Refining a nanobody against a copper-binding protein

The target is a copper-binding protein from Alcaligenaceae, possibly a single domain of it: MKHSGVKKWAARGAALILATAAAVAAAAPSKPVEGEVRRIDVAAGTITLKHGPIPELELPAITLVYQVRDAGLVADVKPGDKVRFSADRIDGQYTLISITR

The starting binder is a nanobody of 124 residues: DVQLVESGGGLVQPGGSLRLSCAYSGSNSKLLSWDWYRQAPGKERELVAGISLSSTTGADSTNYADSVKGRFTISRDSAKNTVYLQMNSLKPEDTAVYYCNAEYLAGGIASDYWGQGTQVTVSS

Predicted starting complex, target first:
């Protein structure tokens, strides 16, 4: 029994898991880029950054909301700061990886 | 669309005060920040003061450029759809065109709306 469904589901499940992991792993962190901090929302765990194109993430020049998974990354920045940052797409969310003034 | 109209600029002596107003219309619940920028001749536009709302709690936060901290106060009257900048202890280096900006947020993308600007001149 374990199984027509298990073989197909396990193979499909494993393939789907590997495909989703591969899709996540296919997005590499950007090189550091210049940007401006527009807003920091501590309660939401986000930072809004205005920046030029980021080809590694297929982003044009845009102002975009980034997830902040480590609040310490943004402890020393404020709106209006000119920064260099890197980002990645993790679990379908644009995510801040590093930031410096 | 969101429209912004600044007022309250003018000529003032050093040490004086002005209050700028920014009336915004076309209200919607997706405006999450209101900012004052300024641009002096030959310089880049710079952030002066801002108010942000948390997208999850709705709580206000304010921020100020170091050069104006303690002298300028930003406030918002949501019932009047107006943001104010109280400018005290004005200095000649505060001379600039002051612009109101509001940010609209949809789908993780922020879009700016700008007013036309109001001139502030600080001079004896």

The site is mostly strand, including the target's R38, R39, D41 and I62 to V65, with helical A44 and loop residue P79 nearby. The nanobody's CDR1 and CDR2 meet R39, and CDR2 continues to D41 and A44. CDR3 engages R38 and pairs its backbone with T63 and V65, while the framework touches R38, P79 and G80. Numbering is sequential along each chain, not by an antibody scheme. All structures and binding effects here, however plausible, are computed predictions rather than measurements.

The first variant, L53→I in CDR2, is predicted to be neutral. Both residues hydrogen-bond to the target's R39 through the backbone, which an exchange of similar side chains need not disturb. The starting design remains the running best.

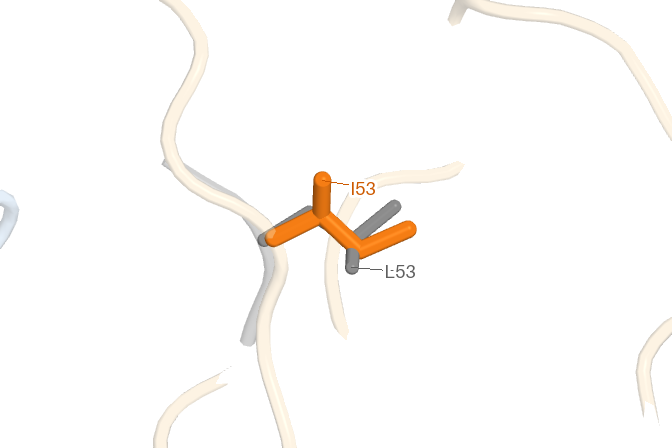
L53→I, in the close-up colours of gray for old side chains, orange for new and blue for the target, which here has no residue near enough to draw. Throughout, dashed lines are the polar contacts of just the one model drawn; the discussion ignores those that don't recur across predictions.

Combining E103→Y and L105→V in CDR3 ranks far worse. Originally E103 only grazes the target's R38 and T63, and L105 rests against V65; the variant cannot be placed reliably on the target. Tyrosine may be too bulky or valine too short, but the pair does not separate these possibilities.

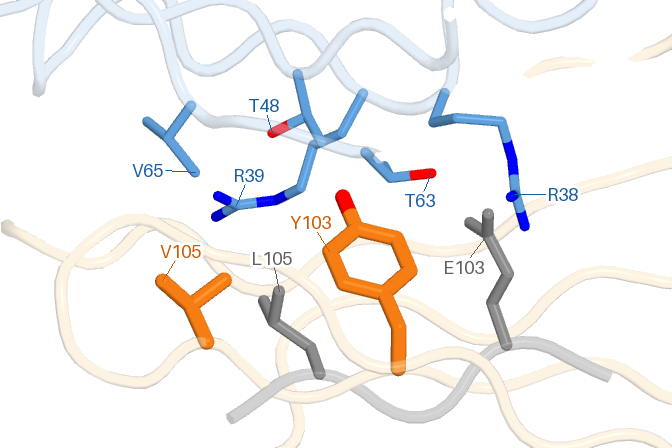
E103→Y and L105→V with target residues R38, R39, T48, T63 and V65.

S54→L in CDR2 with D112→N in CDR3 is far inferior by the score, and no dependable complex emerges. Binder S54 had hydrogen-bonded to the target's D41, and D112 had formed a salt bridge with R38. Leucine lacks the hydroxyl and asparagine the charge, so either loss could matter.

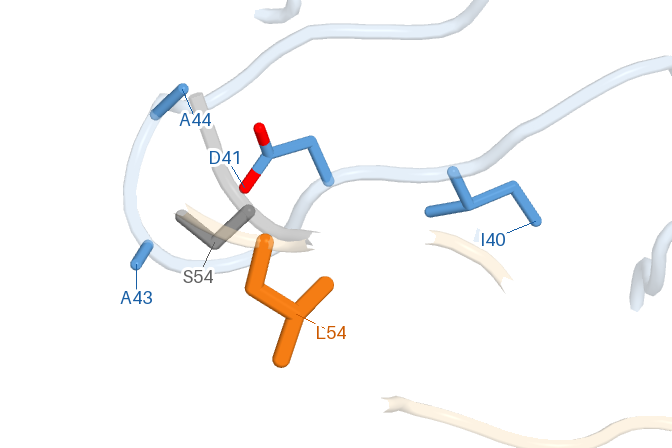
S54→L, overlaid on the earlier pose, with target I40, D41, A43 and A44.

N101→P, at the base of CDR3, is predicted to be strongly deleterious. The asparagine hydrogen-bonds to the target's R38, whereas proline keeps no stable contact. Proline also constrains the backbone and removes its amide hydrogen, so the cost may include a distorted loop.

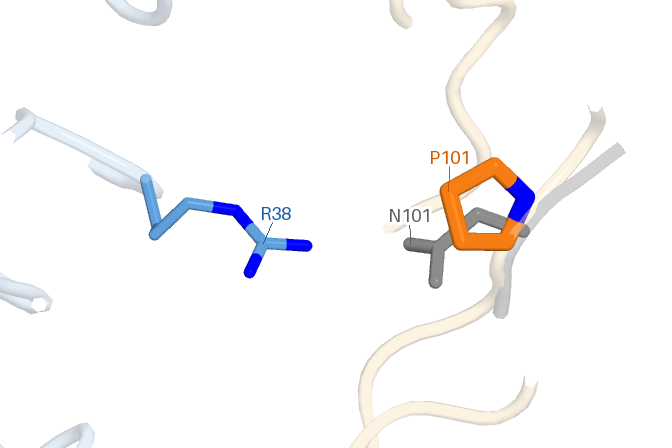
N101→P beside the target's R38.

The pair S55→T in CDR2 and E103→Y ranks far worse, leaving the binding mode uncertain. Binder S55 had bonded to the target's D41 through both backbone and side chain. Threonine retains a hydroxyl but adds a branch that might crowd this turn. Tyrosine at 103 has now appeared in two poor variants, which makes it a suspect, though it has not been tested alone.

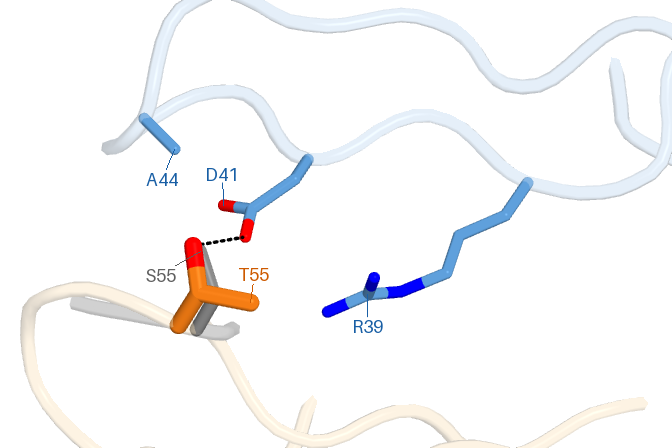
S55→T with target R39, D41 and A44.

L32→I in CDR1 together with L53→F is far inferior by the score. Isoleucine lies against the target's R39 as leucine did, but F53 loses the backbone bond to R39, and binder S55 loses its bonds to D41. A plausible reading is that the aromatic ring displaces CDR2, although L32→I may contribute.

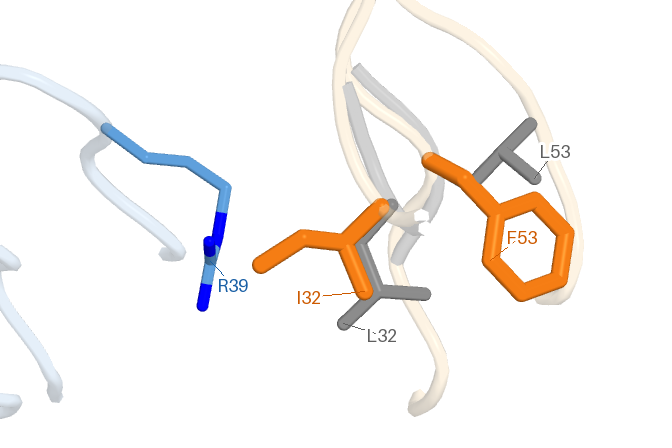
L32→I and L53→F near target R39, with the old binder overlaid on the new pose.

L32→F alone ranks worse. Phenylalanine still contacts the target's R39, yet binder L105, over in CDR3, comes away from V65. The larger ring may shift how the nanobody sits, so a preserved local contact does not guarantee a preserved interface.

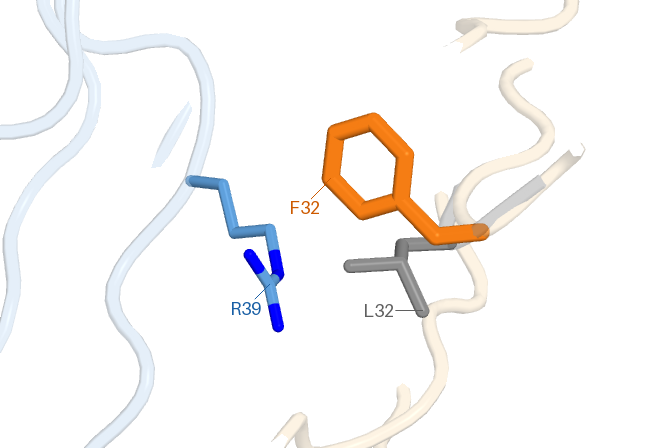
L32→F beside the target's R39.

E103→L is predicted to be beneficial. Where glutamate hardly reached the target's R38 and T63, leucine packs against R38 and R39. Binder L32 gains a backbone hydrogen bond to R39, and S52 exchanges packing for a hydrogen bond to the same residue. An acid might seem the natural partner for arginine, but arginine also has a hydrocarbon stem, which leucine probably covers well. This variant becomes the running best.

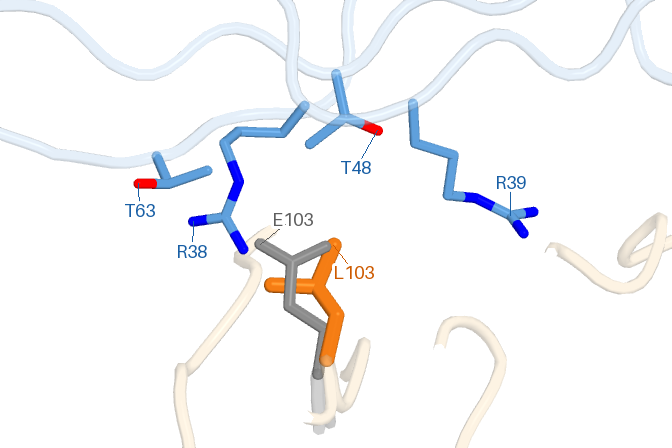
E103→L with target R38, R39, T48 and T63.

Adding S33→G in CDR1 and G108→I in CDR3 is superior by the score. Position 33 barely reaches the target's R39 before or after. I108 keeps the backbone pairing with V65 and adds nonpolar contact with L64 and Y94, which glycine has no side chain to make. Binder D35 gains a salt bridge and I51 a backbone bond to R39, while L53 loses its bond to R39 and L105 leaves V65. The new packing is an appealing explanation, but the gain belongs to the pair, and both mutations enter the running best.

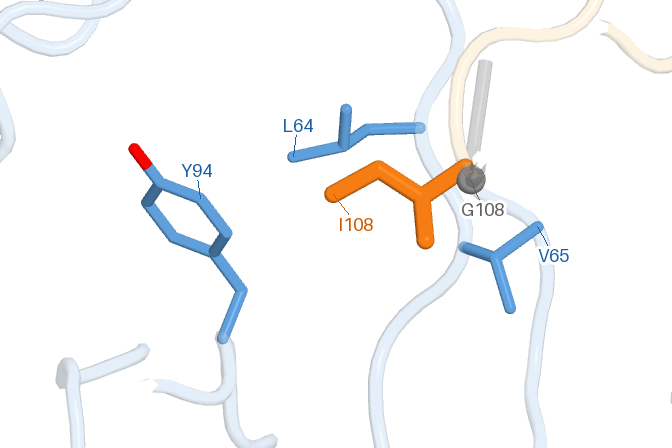
G108→I with target L64, V65 and Y94.

G33→T with S54→H ranks about the same. T33 gains a hydrogen bond to the target's R39, while position 54, only marginally in contact in the running best, stays marginal. Binder I108 gains packing with V65 and D112 a salt bridge with K50, but D35, I51 and S52 lose their polar links to R39. Gains and losses appear to cancel, and neither mutation is kept.

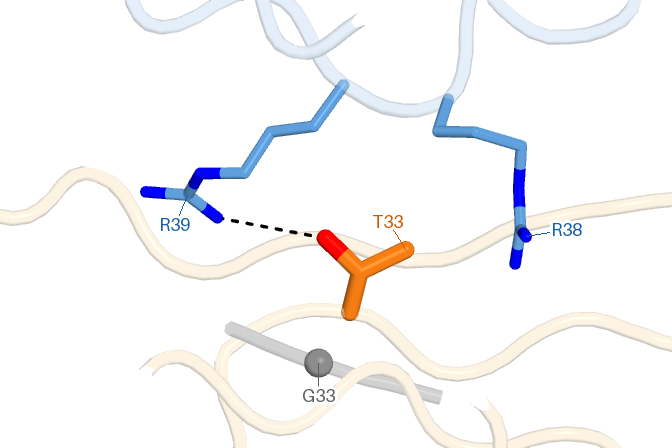
G33→T with target R38 and R39.

G33→N with L53→I ranks better. N33 settles against the target's R39, which glycine scarcely touched, and I53 restores the backbone bond to R39. Binder I108 adds contact with V65, while D35 and I51 release R39. L53→I was neutral earlier, so either asparagine supplies the benefit or isoleucine helps in this new context. Both are carried into the running best, alongside L103 and I108.

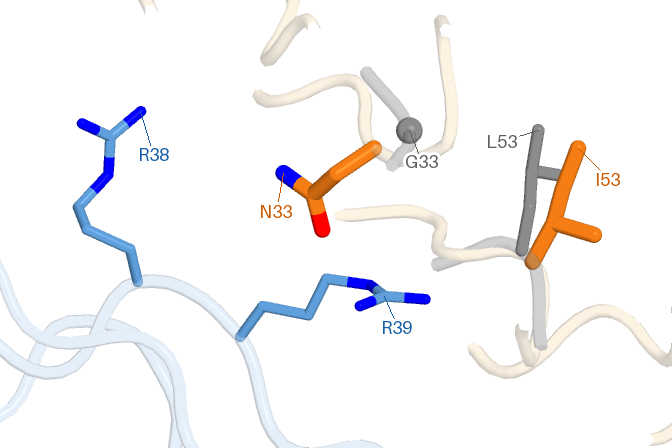
G33→N and L53→I with target R38 and R39.

I108→M with D112→H is predicted to be strongly deleterious and yields no trustworthy pose. Binder I108 had packed against the target's L64, V65 and Y94, and D112 had paired with R38. Flexible methionine may fill the patch less well, and histidine cannot supply the negative charge. Both replacements of D112 accompany large drops, though each has a partner mutation.

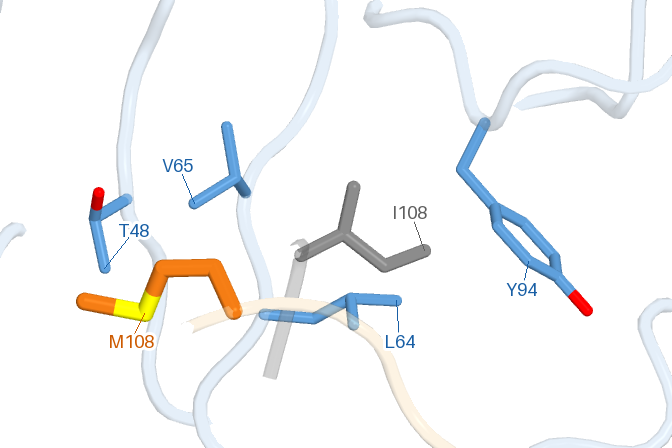
I108→M with target T48, L64, V65 and Y94.

I53→F with L103→A ranks far worse. Neither new residue holds a steady contact, so the backbone bond to the target's R39 and the packing on R38 both disappear. Binder S54 and the S55 backbone also release D41, and L47 leaves P79. Alanine is probably too short to replace leucine, and phenylalanine at 53 again coincides with a loosened CDR2.

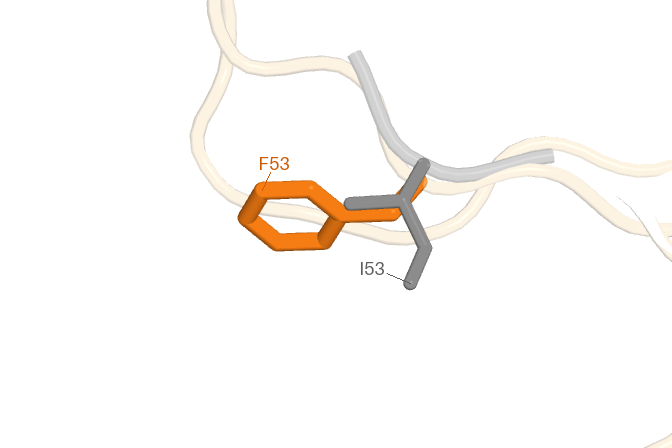
I53→F, with the old binder overlaid on the new pose and no target residue near enough to draw.

The combination of L32→P and S55→Y is far inferior by the score. P32 keeps contact with the target's R39 and adds a backbone bond, but Y55 no longer holds D41. Binder N33 and S52 lose R39, and T56 loses A44. The pattern suggests that tyrosine is too large for this turn, although proline could also alter CDR1.

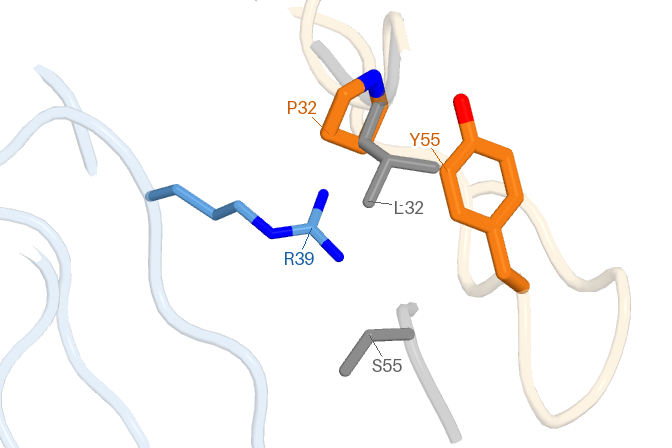
S55→Y and L32→P near target R39, with the old binder overlaid on the new pose.

At the same positions, L32→V with S55→A is predicted to be neutral. Valine still packs against the target's R39, and alanine keeps the backbone bond to D41 while giving up the side-chain bond. Binder L105 regains V65 as N33 loses R39. Small size and backbone placement may therefore matter more at 55 than the hydroxyl. The running best is unchanged.

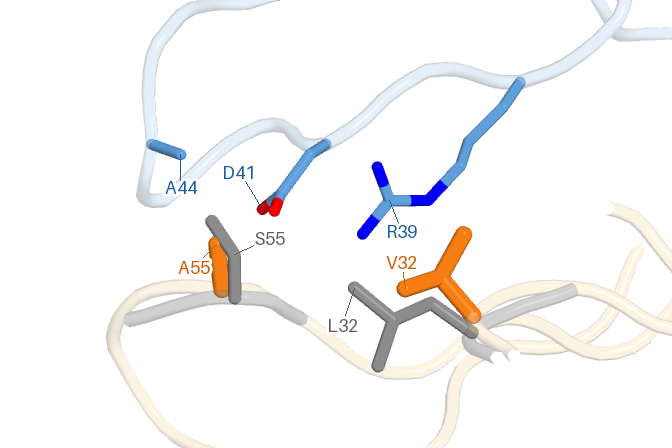
S55→A and L32→V with target R39, D41 and A44.

T57→V in CDR2 with I109→H in CDR3 ranks worse. Position 57 loses its faint contact with the target's A43, while H109 keeps isoleucine's contact with I62 and also reaches L64. Binder L32 and N33 gain hydrogen bonds around R38 and R39, but N33 loses its packing, and S52 and S54 lose their bonds to R39 and D41. Polar histidine may suit this nonpolar patch poorly, though the mixed contacts give no clear explanation.

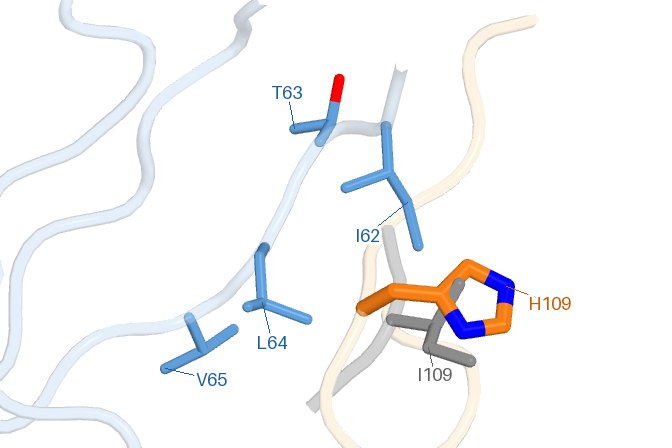
I109→H with target I62, T63, L64 and V65.

S54→Y with L103→E is predicted to be strongly deleterious, with no reliable placement of the nanobody. The mutations remove the hydroxyl that bonded to the target's D41 in its original position and the leucine that covered R38. Restoring glutamate undoes an earlier gain, but the starting design could dock with it, so tyrosine or the combination probably adds to the damage.

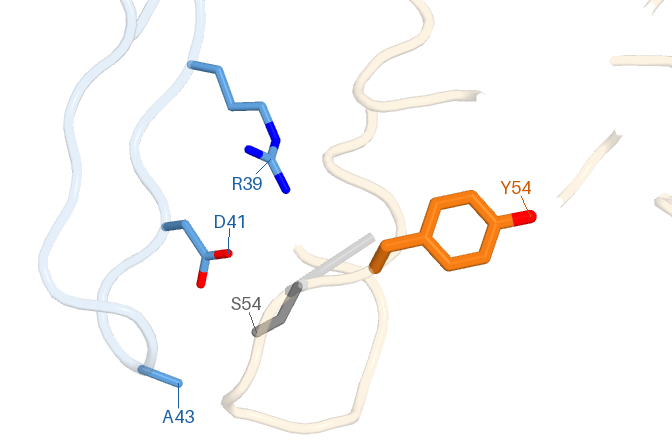
S54→Y, overlaid on the earlier pose, with target R39, D41 and A43.

D35→R in CDR1 with G107→E in CDR3 ranks far worse, and the pose is again uncertain. In the running best, binder D35 forms a salt bridge with the target's R38, and G107 just brushes V65. Arginine would turn that attraction into repulsion, while glutamate might restrict the loop, and their effects cannot be separated.

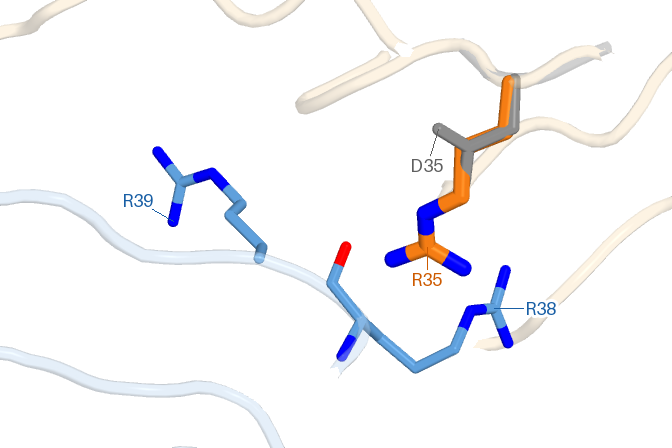
D35→R, overlaid on the earlier pose, with target R38 and R39.

N33→R with I108→M is far inferior by the score and gives no convincing complex. Arginine would put a positive charge where binder N33 lay against the target's R39. Methionine again replaces the isoleucine that packed against L64, V65 and Y94. Either could be responsible, since neither is tested alone.

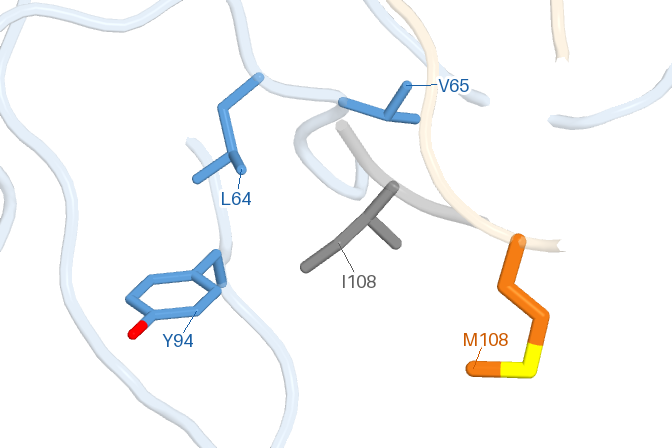
I108→M, overlaid on the earlier pose, with target L64, V65 and Y94.

The overall best design carries S33→N, L53→I, E103→L and G108→I. It ranks far better than the start and has a confidently predicted interface, although framework R45 sits near the like charge of the target's K50.

Its sequence is: DVQLVESGGGLVQPGGSLRLSCAYSGSNSKLLNWDWYRQAPGKERELVAGISISSTTGADSTNYADSVKGRFTISRDSAKNTVYLQMNSLKPEDTAVYYCNALYLAGIIASDYWGQGTQVTVSS

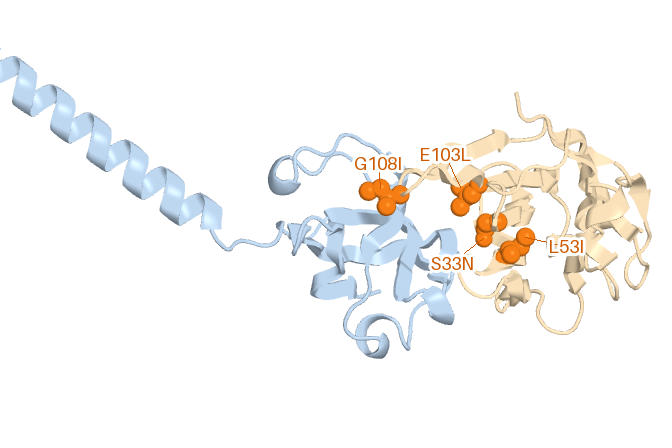
The final complex, with the target pale blue, the binder pale orange and side chains that differ from the start as orange spheres.

The predictions favor a binder that meets the target's R38 and R39 with both polar and nonpolar groups. At R38, that means acids at binder positions 35 and 112, hydrogen bonds from Y37 and N101, and leucine at 103, the only gain isolated by a single mutation. At R39, they favor a modest aliphatic residue at 32, asparagine at 33 paired with isoleucine at 53, and a hydrogen bond from S52. A small residue at 55 keeps the CDR2 backbone on D41, with S54 bonding alongside. In CDR3, they favor backbone pairing from 108 and 110 to the target's V65 and T63, with isoleucines at 108 and 109 covering L64, Y94 and I62.

They disfavor proline at binder position 101 and phenylalanine at 32. On the weaker evidence of paired mutations, they also argue against phenylalanine at 53, tyrosine at 54, 55 or 103, methionine at 108, losing the acid at 112, and placing positive charges opposite the target's arginines.